# Fitting a minibinder to a Penicillium protein

The target is a restriction endonuclease domain-containing protein from Penicillium, possibly just one domain of it: MPLSTIHEAAKGAFGALFERWAGDDLNHPLVGTGAANFRGSSNRNKHPDSGWRPGYSAGGRATDWPTIAVEVVWSERRVQVEEDVKFWLTESNDQVNVAVTVTVHRRGRISVEKWRSRGPNRAPVPRQRIEIVRHPAPKCPRVSGSFRVPYEKIHTRKKPKNGSDFVLGPQEMEYIAYRVWDTQFKGRP

The starting design is a 63-residue minibinder: MTLSELIKKAAEAFKKKYPDGEFNAFEIKGLIVINAIFPENSSEKDFEFALSILDKVIKEVEK

Computed backbone of the complex, before any changes:
Amino acid sequence: MPLSTIHEAAKGAFGALFERWAGDDLNHPLVGTGAANFRGSSNRNKHPDSGWRPGYSAGGRATDWPTIAVEVVWSERRVQVEEDVKFWLTESNDQVNVAVTVTVHRRGRISVEKWRSRGPNRAPVPRQRIEIVRHPAPKCPRVSGSFRVPYEKIHTRKKPKNGSDFVLGPQEMEYIAYRVWDTQFKGRP
Amino acid sequence: MTLSELIKKAAEAFKKKYPDGEFNAFEIKGLIVINAIFPENSSEKDFEFALSILDKVIKEVEK
Repeated sequence: MPLSTIHEAAKGAFGALFERWAGDDLNHPLVGTGAANFRGSSNRNKHPDSGWRPGYSAGGRATDWPTIAVEVVWSERRVQVEEDVKFWLTESNDQVNVAVTVTVHRRGRISVEKWRSRGPNRAPVPRQRIEIVRHPAPKCPRVSGSFRVPYEKIHTRKKPKNGSDFVLGPQEMEYIAYRVWDTQFKGRP
Repeated sequence: MTLSELIKKAAEAFKKKYPDGEFNAFEIKGLIVINAIFPENSSEKDFEFALSILDKVIKEVEK
């Protein structure tokens, strides 16, 4: 089935922010997995919407599996999303450390979720959920909360003194919303 | 009850039930961001309760 422009907008927005962060250290590059398929322990194949891995020998890691897998959700049912996340977290022989979903809802809500496994026989659950909601309220300059993925989960090595975690703060969330909603509501109020 | 009061009550209920979790929200230029961090040692019932709190807030924000 063809991918929607909304799906691609969300994928592009998250990817742009991730790649900006990933490009900070050229001696420890992260490599996108592209359209690669991965064969899980159950012999099923999947490719993520996006994924990244160390492009160097990070703590002796010698696998092409991503350390972070991202699924962008536009029209899939929650059960299907949970099964996709379960694949990444339970069928990768622990090579995928983080599964992220970016869900675009029909009325403009955007959910960014970081998932944790409850094993191969139970549905995974969110560890963190961010809900970005359109709301015509007065400005309120409060800054709290951020979506954070530890450097070590992505790079599989200790964070250097000058290193940083991958963080989506208020500006990054606004950017994601802008790119998604520009496409989703083009020509509409 | 204002949306601010609802969010405060939701955060208090969340924190009372899940001292190791987080629930907060903030506004940015025409949007509201709601952040929920779920504790690792939650039972299924506790997790479902946490989701119900989040869902109530989202429903009111989208109203």

The binder's second strand pairs with the target strand running from Arg127 to Arg134 through backbone hydrogen bonds. On one side, the binder's two-stranded hairpin meets a target helix bearing Pro170, Met173, Glu174 and Trp181. On the other, its second helix lies across the target's Arg109, Arg129, Glu131 and Val133.

All structures and binding effects here are computed, with no experimental measurements behind them. Each trial makes replacements in the baseline, the best binder so far, and is compared with it. They carry forward only if the prediction improves.

## 1. Binder positions 26, 36 and 44

Changing phenylalanine 26 to tyrosine, alanine 36 to lysine and glutamate 44 to lysine is predicted to weaken binding. Position 44 trades salt bridges with the target's Arg118 and Arg122 for one with its Glu82. The new Lys36 pairs with target Glu131 but sits close to the positive Arg129. Added positive charge probably suits this arginine-rich surface poorly.

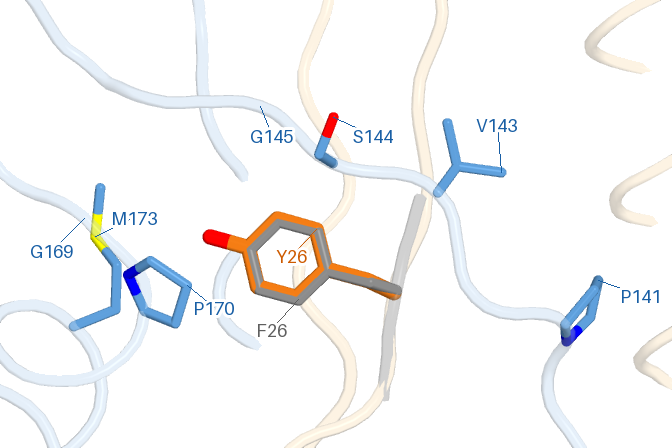
Phenylalanine 26 to tyrosine, with the old side chain gray, the new one orange, and target residues including Val143 and Pro170 blue. Dashes in these pictures mark polar contacts in a single prediction; the text counts only contacts that most of the models share.

## 2. Binder positions 28 and 32

Isoleucine 28 to serine and isoleucine 32 to valine give a large predicted gain. Ile28 rested against target Pro170, whereas serine hydrogen-bonds to target Glu174, which loses its salt bridge with binder Lys29. The new Val32 keeps the strand pairing and the contact with target His135, and adds Pro138. Smaller side chains may let the hairpin settle better, though neither is tested alone. Both enter the baseline.

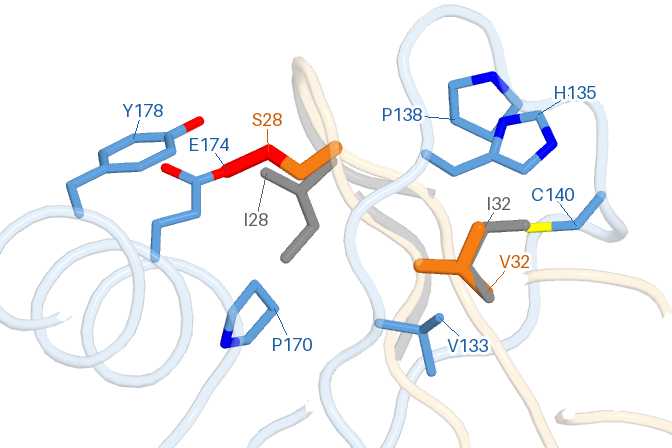
Isoleucine 28 to serine and isoleucine 32 to valine, near target His135, Pro138 and Glu174.

## 3. Binder positions 4 and 26

With serine 4 to arginine and phenylalanine 26 to valine, the design is predicted to bind more weakly. Arginine leans on the target's Cys140 and Pro141, which serine only grazed, and valine touches its Val143 as well as Pro170. However, binder Lys29 and Leu31 lose target Tyr178, which may outweigh those additions.

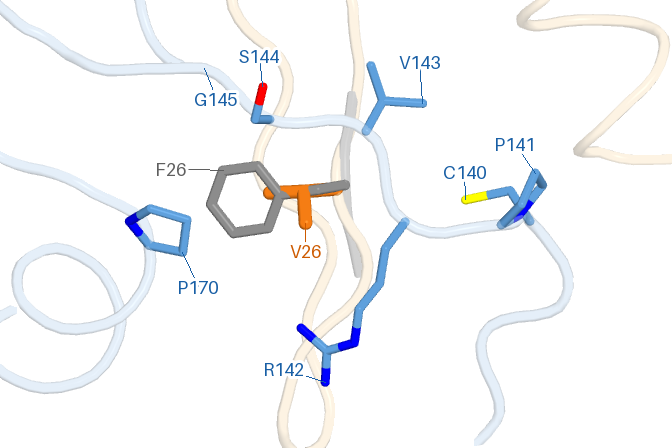
Phenylalanine 26 to valine, beside target Val143 and Pro170.

## 4. Binder positions 3, 37 and 61

Leucine 3 to glutamate, isoleucine 37 to leucine and valine 61 to asparagine are predicted to destabilize the complex greatly. No reliable bound arrangement emerges, so the new contacts are unknown. In the baseline, Ile37 touches target Gln128, and Val61 covers target Val133 and His135. Polar asparagine may be a poor cover for that patch.

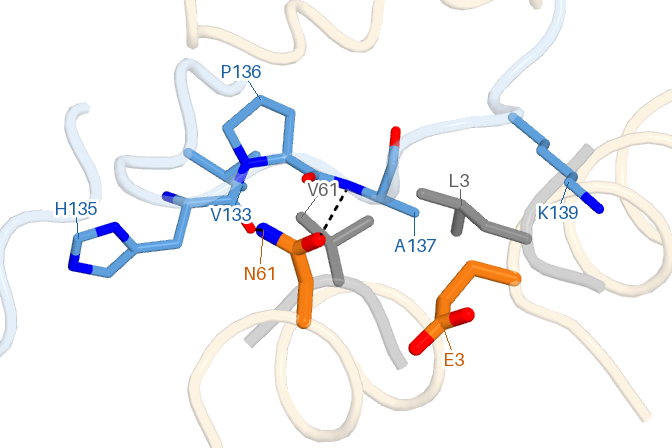
Valine 61 to asparagine and leucine 3 to glutamate, with target Val133, His135 and Lys139.

## 5. Binder positions 25 and 27

Alanine 25 to proline and glutamate 27 to arginine bring a large predicted loss, leaving the binder's placement uncertain. Its Ala25 shared a backbone hydrogen bond with target Val143, and its Glu27 lay against target Pro138 and Cys140. Proline lacks an amide hydrogen and fits strands badly, so it could disrupt this pairing. The arginine may also contribute.

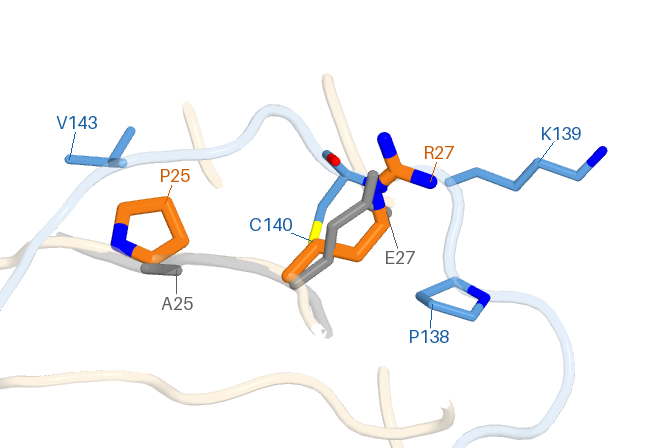
Alanine 25 to proline and glutamate 27 to arginine, near target Pro138, Cys140 and Val143.

## 6. Binder positions 40 and 54

After glutamate 40 to glutamine and leucine 54 to alanine, predicted binding is reduced. Glutamine only brushes target Arg116, which the glutamate touched and hydrogen-bonded through its backbone. Alanine has no lasting contact where leucine reached target Arg129 and Glu131. Losing either negative charge near arginines or side-chain length could explain the result.

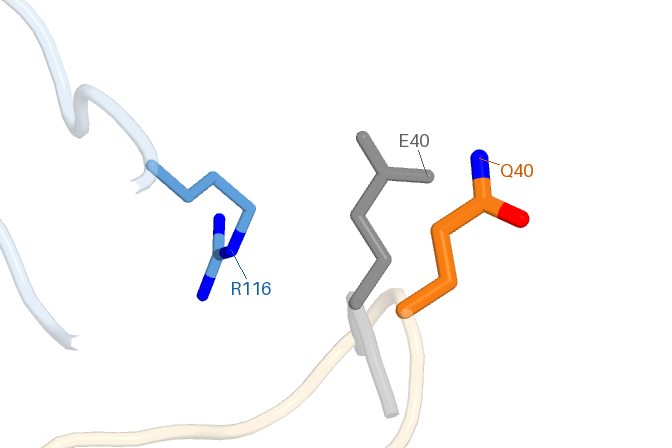
Glutamate 40 to glutamine, beside target Arg116.

## 7. Binder positions 7 and 34

Isoleucine 7 to aspartate and isoleucine 34 to tyrosine are predicted to weaken binding sharply. Aspartate forms a salt bridge with target Arg142 but gives up isoleucine's contact with Cys140 and Pro141 in the same loop. Tyrosine keeps the backbone bond to target Glu131 and reaches Val133. The charge pair may be poor compensation for lost nonpolar packing.

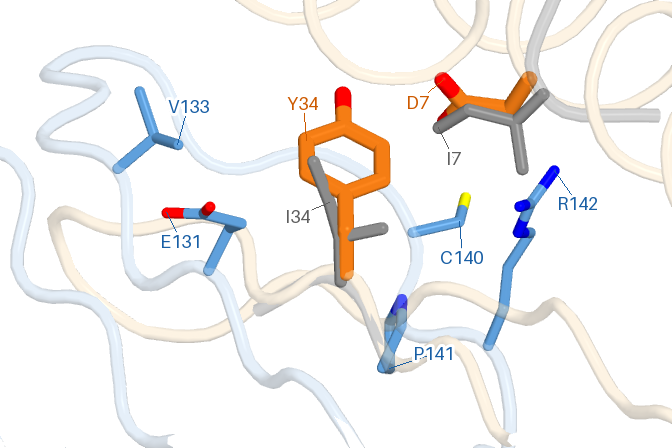
Isoleucine 7 to aspartate and isoleucine 34 to tyrosine, with target Val133, Pro141 and Arg142.

## 8. Binder positions 4, 22 and 61

A design carrying serine 4 to lysine, glutamate 22 to serine and valine 61 to glutamine is predicted to bind far more weakly, and it cannot be placed with confidence. Of the original residues, only Val61 made substantial contact, with target Val133 and His135. As in trial 4, suspicion falls on a polar side chain there.

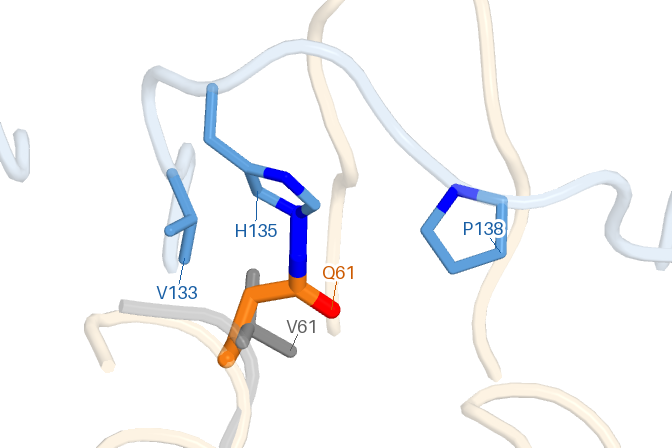
Valine 61 to glutamine, near target Val133, His135 and Pro138.

## 9. Binder positions 4 and 51

Serine 4 to tryptophan and leucine 51 to threonine leave predicted binding essentially unchanged. Tryptophan makes fuller contact than serine with target Cys140 and Pro141, while position 51 stays at the fringe. Binder Asp55 gains a salt bridge with target Arg129, but binder Val33 loses target Met173. These effects may cancel, and the baseline stands.

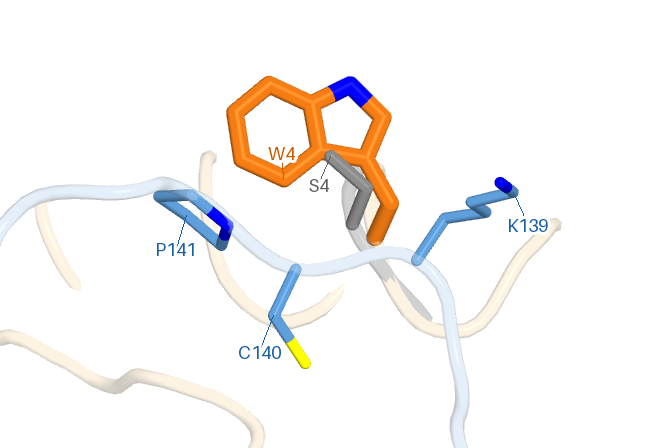
Serine 4 to tryptophan, beside target Lys139, Cys140 and Pro141.

## 10. Binder positions 26 and 30

Phenylalanine 26 to tryptophan and glycine 30 to glutamate are predicted to destabilize the complex. The larger ring reaches the target's Ser144 and Gly145 as well as Pro170, and glutamate preserves glycine's backbone bond to target His135. Yet binder Leu31 and Val33 lose target Tyr178 and Met173, respectively. Extra bulk or a less flexible turn may shift the hairpin.

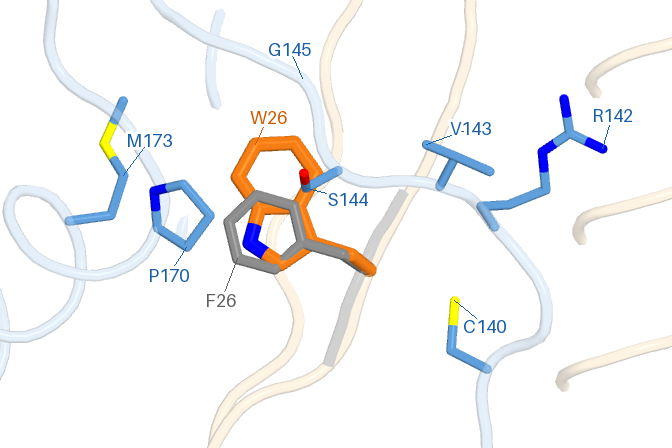
Phenylalanine 26 to tryptophan, with target Ser144, Gly145 and Pro170.

## 11. Binder positions 26, 38 and 58

Phenylalanine 26 to methionine, phenylalanine 38 to histidine and isoleucine 58 to valine produce a large predicted loss. Methionine still meets target Pro170. Histidine retains the backbone bonds to target Arg127 but loses its neighbor Pro126, and the shorter valine no longer reaches target Arg109. Thinner hydrophobic packing in several places is a plausible cause.

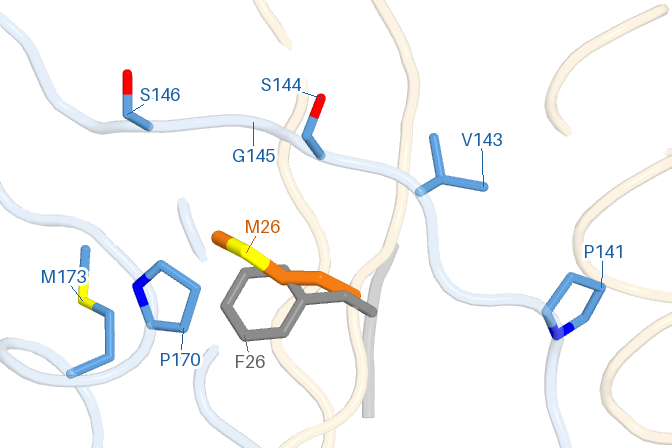
Phenylalanine 26 to methionine, near target Gly145 and Pro170.

## 12. Binder positions 4, 42 and 61

With serine 4 to glutamate, serine 42 to valine and valine 61 to alanine, the design is predicted to bind more tightly. Glutamate settles against the target's Lys139, Cys140 and Pro141, adding a backbone hydrogen bond to Lys139, and binder Lys8 now reaches Pro141 too. Position 42 loses its faint contact with target Arg116, while alanine keeps target Val133 but lets go of His135. Better seating of the first helix may explain the gain. All three replacements join the baseline.

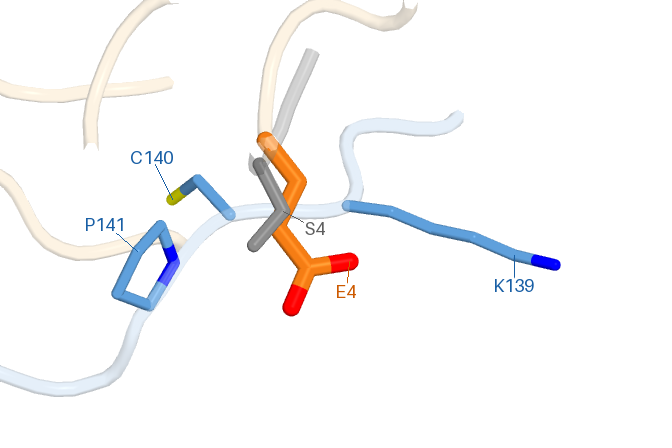
Serine 4 to glutamate, beside target Lys139, Cys140 and Pro141.

## 13. Binder positions 31 and 33

Leucine 31 to arginine and valine 33 to phenylalanine are predicted to weaken binding greatly. Leucine nestled among the target's Ile132, Glu174, Tyr178 and Trp181. Of these, arginine keeps only Trp181, and it hydrogen-bonds to the target backbone at Arg134 while the pairing with His135 disappears. Phenylalanine retains valine's contacts and adds target Glu174. Charge and bulk probably disturb this largely hydrophobic patch.

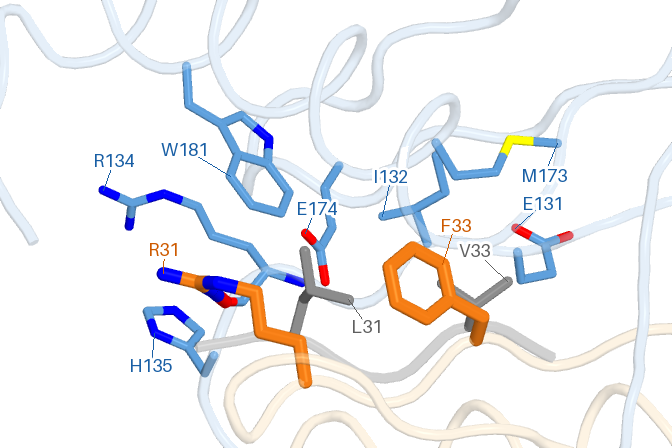
Leucine 31 to arginine and valine 33 to phenylalanine, with target Ile132, Met173 and Trp181.

## 14. Binder positions 38 and 47

Following phenylalanine 38 to aspartate and phenylalanine 47 to leucine, predicted binding is much reduced. Aspartate gains a salt bridge with target Arg127 but loses the strand pairing there, along with the ring's contact with Pro126. Leucine still covers target Val125 and Pro126. Together with trial 11, this suggests that the site favors a nonpolar ring at binder position 38.

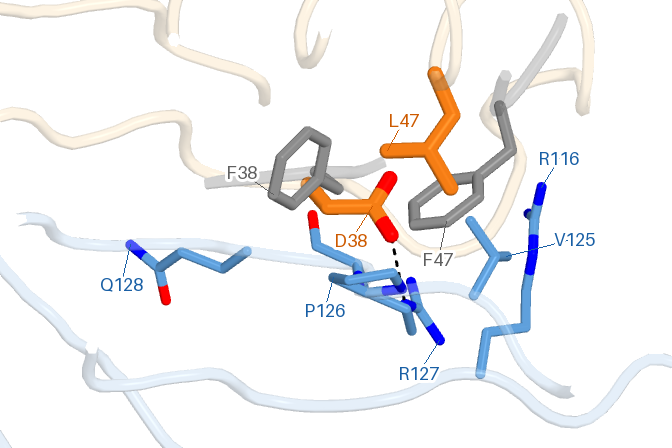
Phenylalanine 38 to aspartate and phenylalanine 47 to leucine near target Pro126 and Arg127, with the old binder overlaid on the new pose.

## 15. Binder positions 4, 34 and 62

Glutamate 4 to asparagine, isoleucine 34 to phenylalanine and glutamate 62 to glutamine give a predicted loss. Asparagine lacks the backbone bond to target Lys139, and glutamine cannot keep the salt bridge with target Arg109. Both positions 34 and 62 gain contact with target Val133, but apparently too little to offset the missing polar interactions.

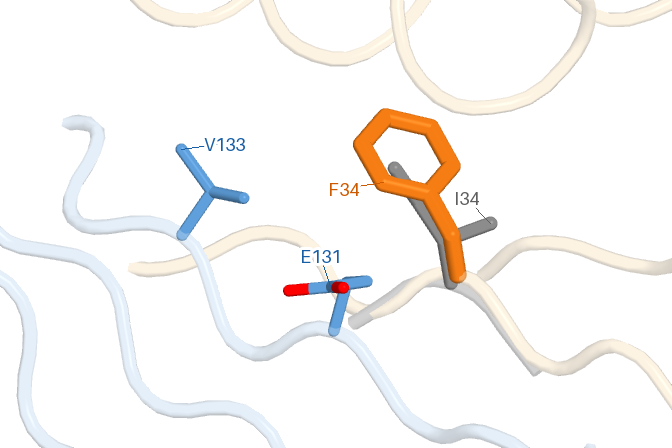
Isoleucine 34 to phenylalanine, beside target Glu131 and Val133.

## 16. Binder positions 28 and 54

Serine 28 to arginine and leucine 54 to isoleucine are predicted to destabilize the complex severely. Arginine replaces serine's hydrogen bond to target Glu174 with a salt bridge, while isoleucine only skims target Arg129, where leucine rested. Binder Ile7 and Lys8 also lose target Pro141. The longer arginine or the differently branched isoleucine may unseat the binder.

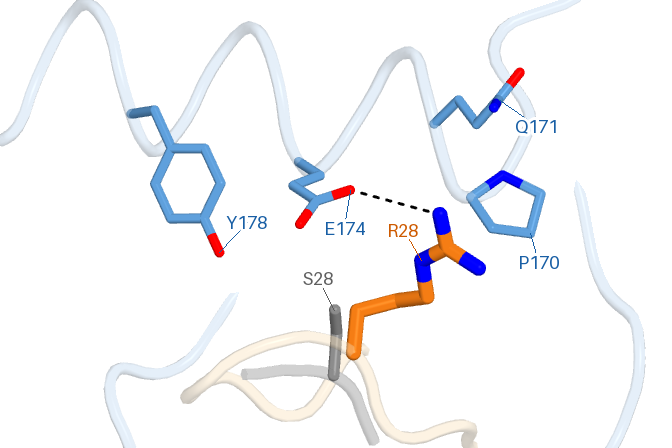
Serine 28 to arginine, near target Pro170, Glu174 and Tyr178.

## 17. Binder positions 3, 34 and 36

With leucine 3 to histidine, isoleucine 34 to valine and alanine 36 to proline, the design is predicted to bind far more weakly, and no dependable complex emerges. The binder's Ile34 and Ala36 paired with the target backbone at Glu131 and Arg129. Proline cannot donate a backbone hydrogen bond, so it probably interrupts this central pairing.

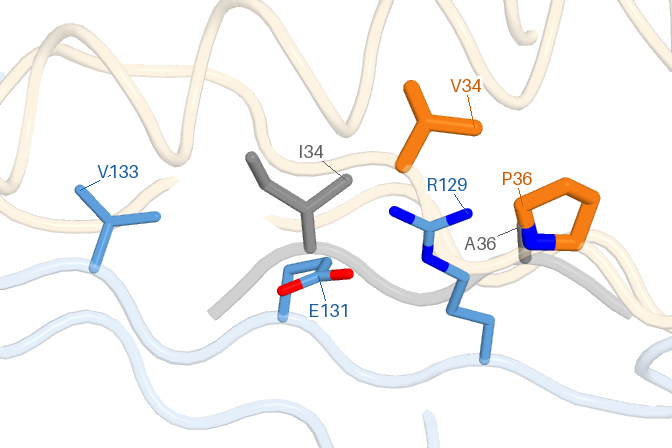
Alanine 36 to proline and isoleucine 34 to valine, overlaid on the earlier design's pose beside target Arg129, Glu131 and Val133.

## 18. Binder positions 36 and 61

Alanine 36 to aspartate and alanine 61 to serine bring a large predicted loss, again without a trustworthy structure to explain it. Aspartate is a poor strand former and might disturb the pairing with target Arg129. Serine puts a hydroxyl where alanine met the nonpolar target Val133. Either could be responsible.

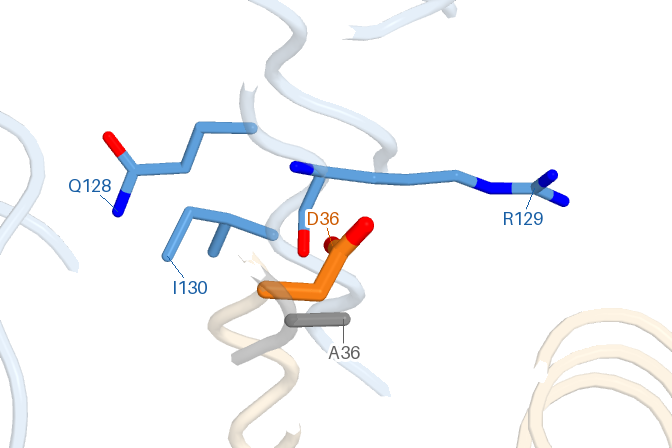
Alanine 36 to aspartate, overlaid on the earlier design's pose beside target Gln128, Arg129 and Ile130.

## What this target wants from a binder

The best design overall comes from trial 12: MTLEELIKKAAEAFKKKYPDGEFNAFESKGLVVINAIFPENVSEKDFEFALSILDKVIKEAEK

It carries serine 4 to glutamate, isoleucine 28 to serine, isoleucine 32 to valine, serine 42 to valine and valine 61 to alanine. It is predicted to bind far more tightly than the starting design, with a confidently modelled interface.

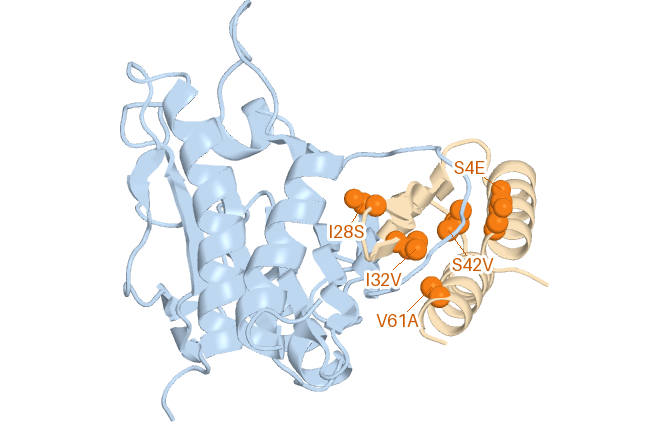
The whole final complex, with the target pale blue, the binder pale orange and side chains that differ from the start as orange spheres.

Because every trial combines replacements, preferences at single positions are inferences. The predictions favor unbroken backbone pairing, from binder residues 30 to 38 along the target's His135 to Arg127, and from binder Ala25 to target Val143. Around that spine they favor well-fitted hydrophobic side chains: binder Leu31 and Val33 against target Ile132 and the adjacent helix, Phe26 on target Pro170, Phe38 on target Pro126, Ile7 on target Cys140 and Pro141, and Leu54 and Ile58 across the target's sheet.

Small side chains suit the binder's hairpin, where Ser28 bonds to target Glu174 and Val32 meets target His135 and Pro138. Binder position 61 does best with nonpolar alanine or valine. At the edges, the predictions favor keeping binder glutamates 40, 44 and 62 opposite target arginines, and Glu4 against the target's Lys139 loop.

They disfavor proline in either binder strand, polar residues at 61, charge at 7, 31, 36 or 38, and aromatic bulk at 34. A new salt bridge is also a poor predicted trade when it comes at the cost of nonpolar packing or backbone pairing.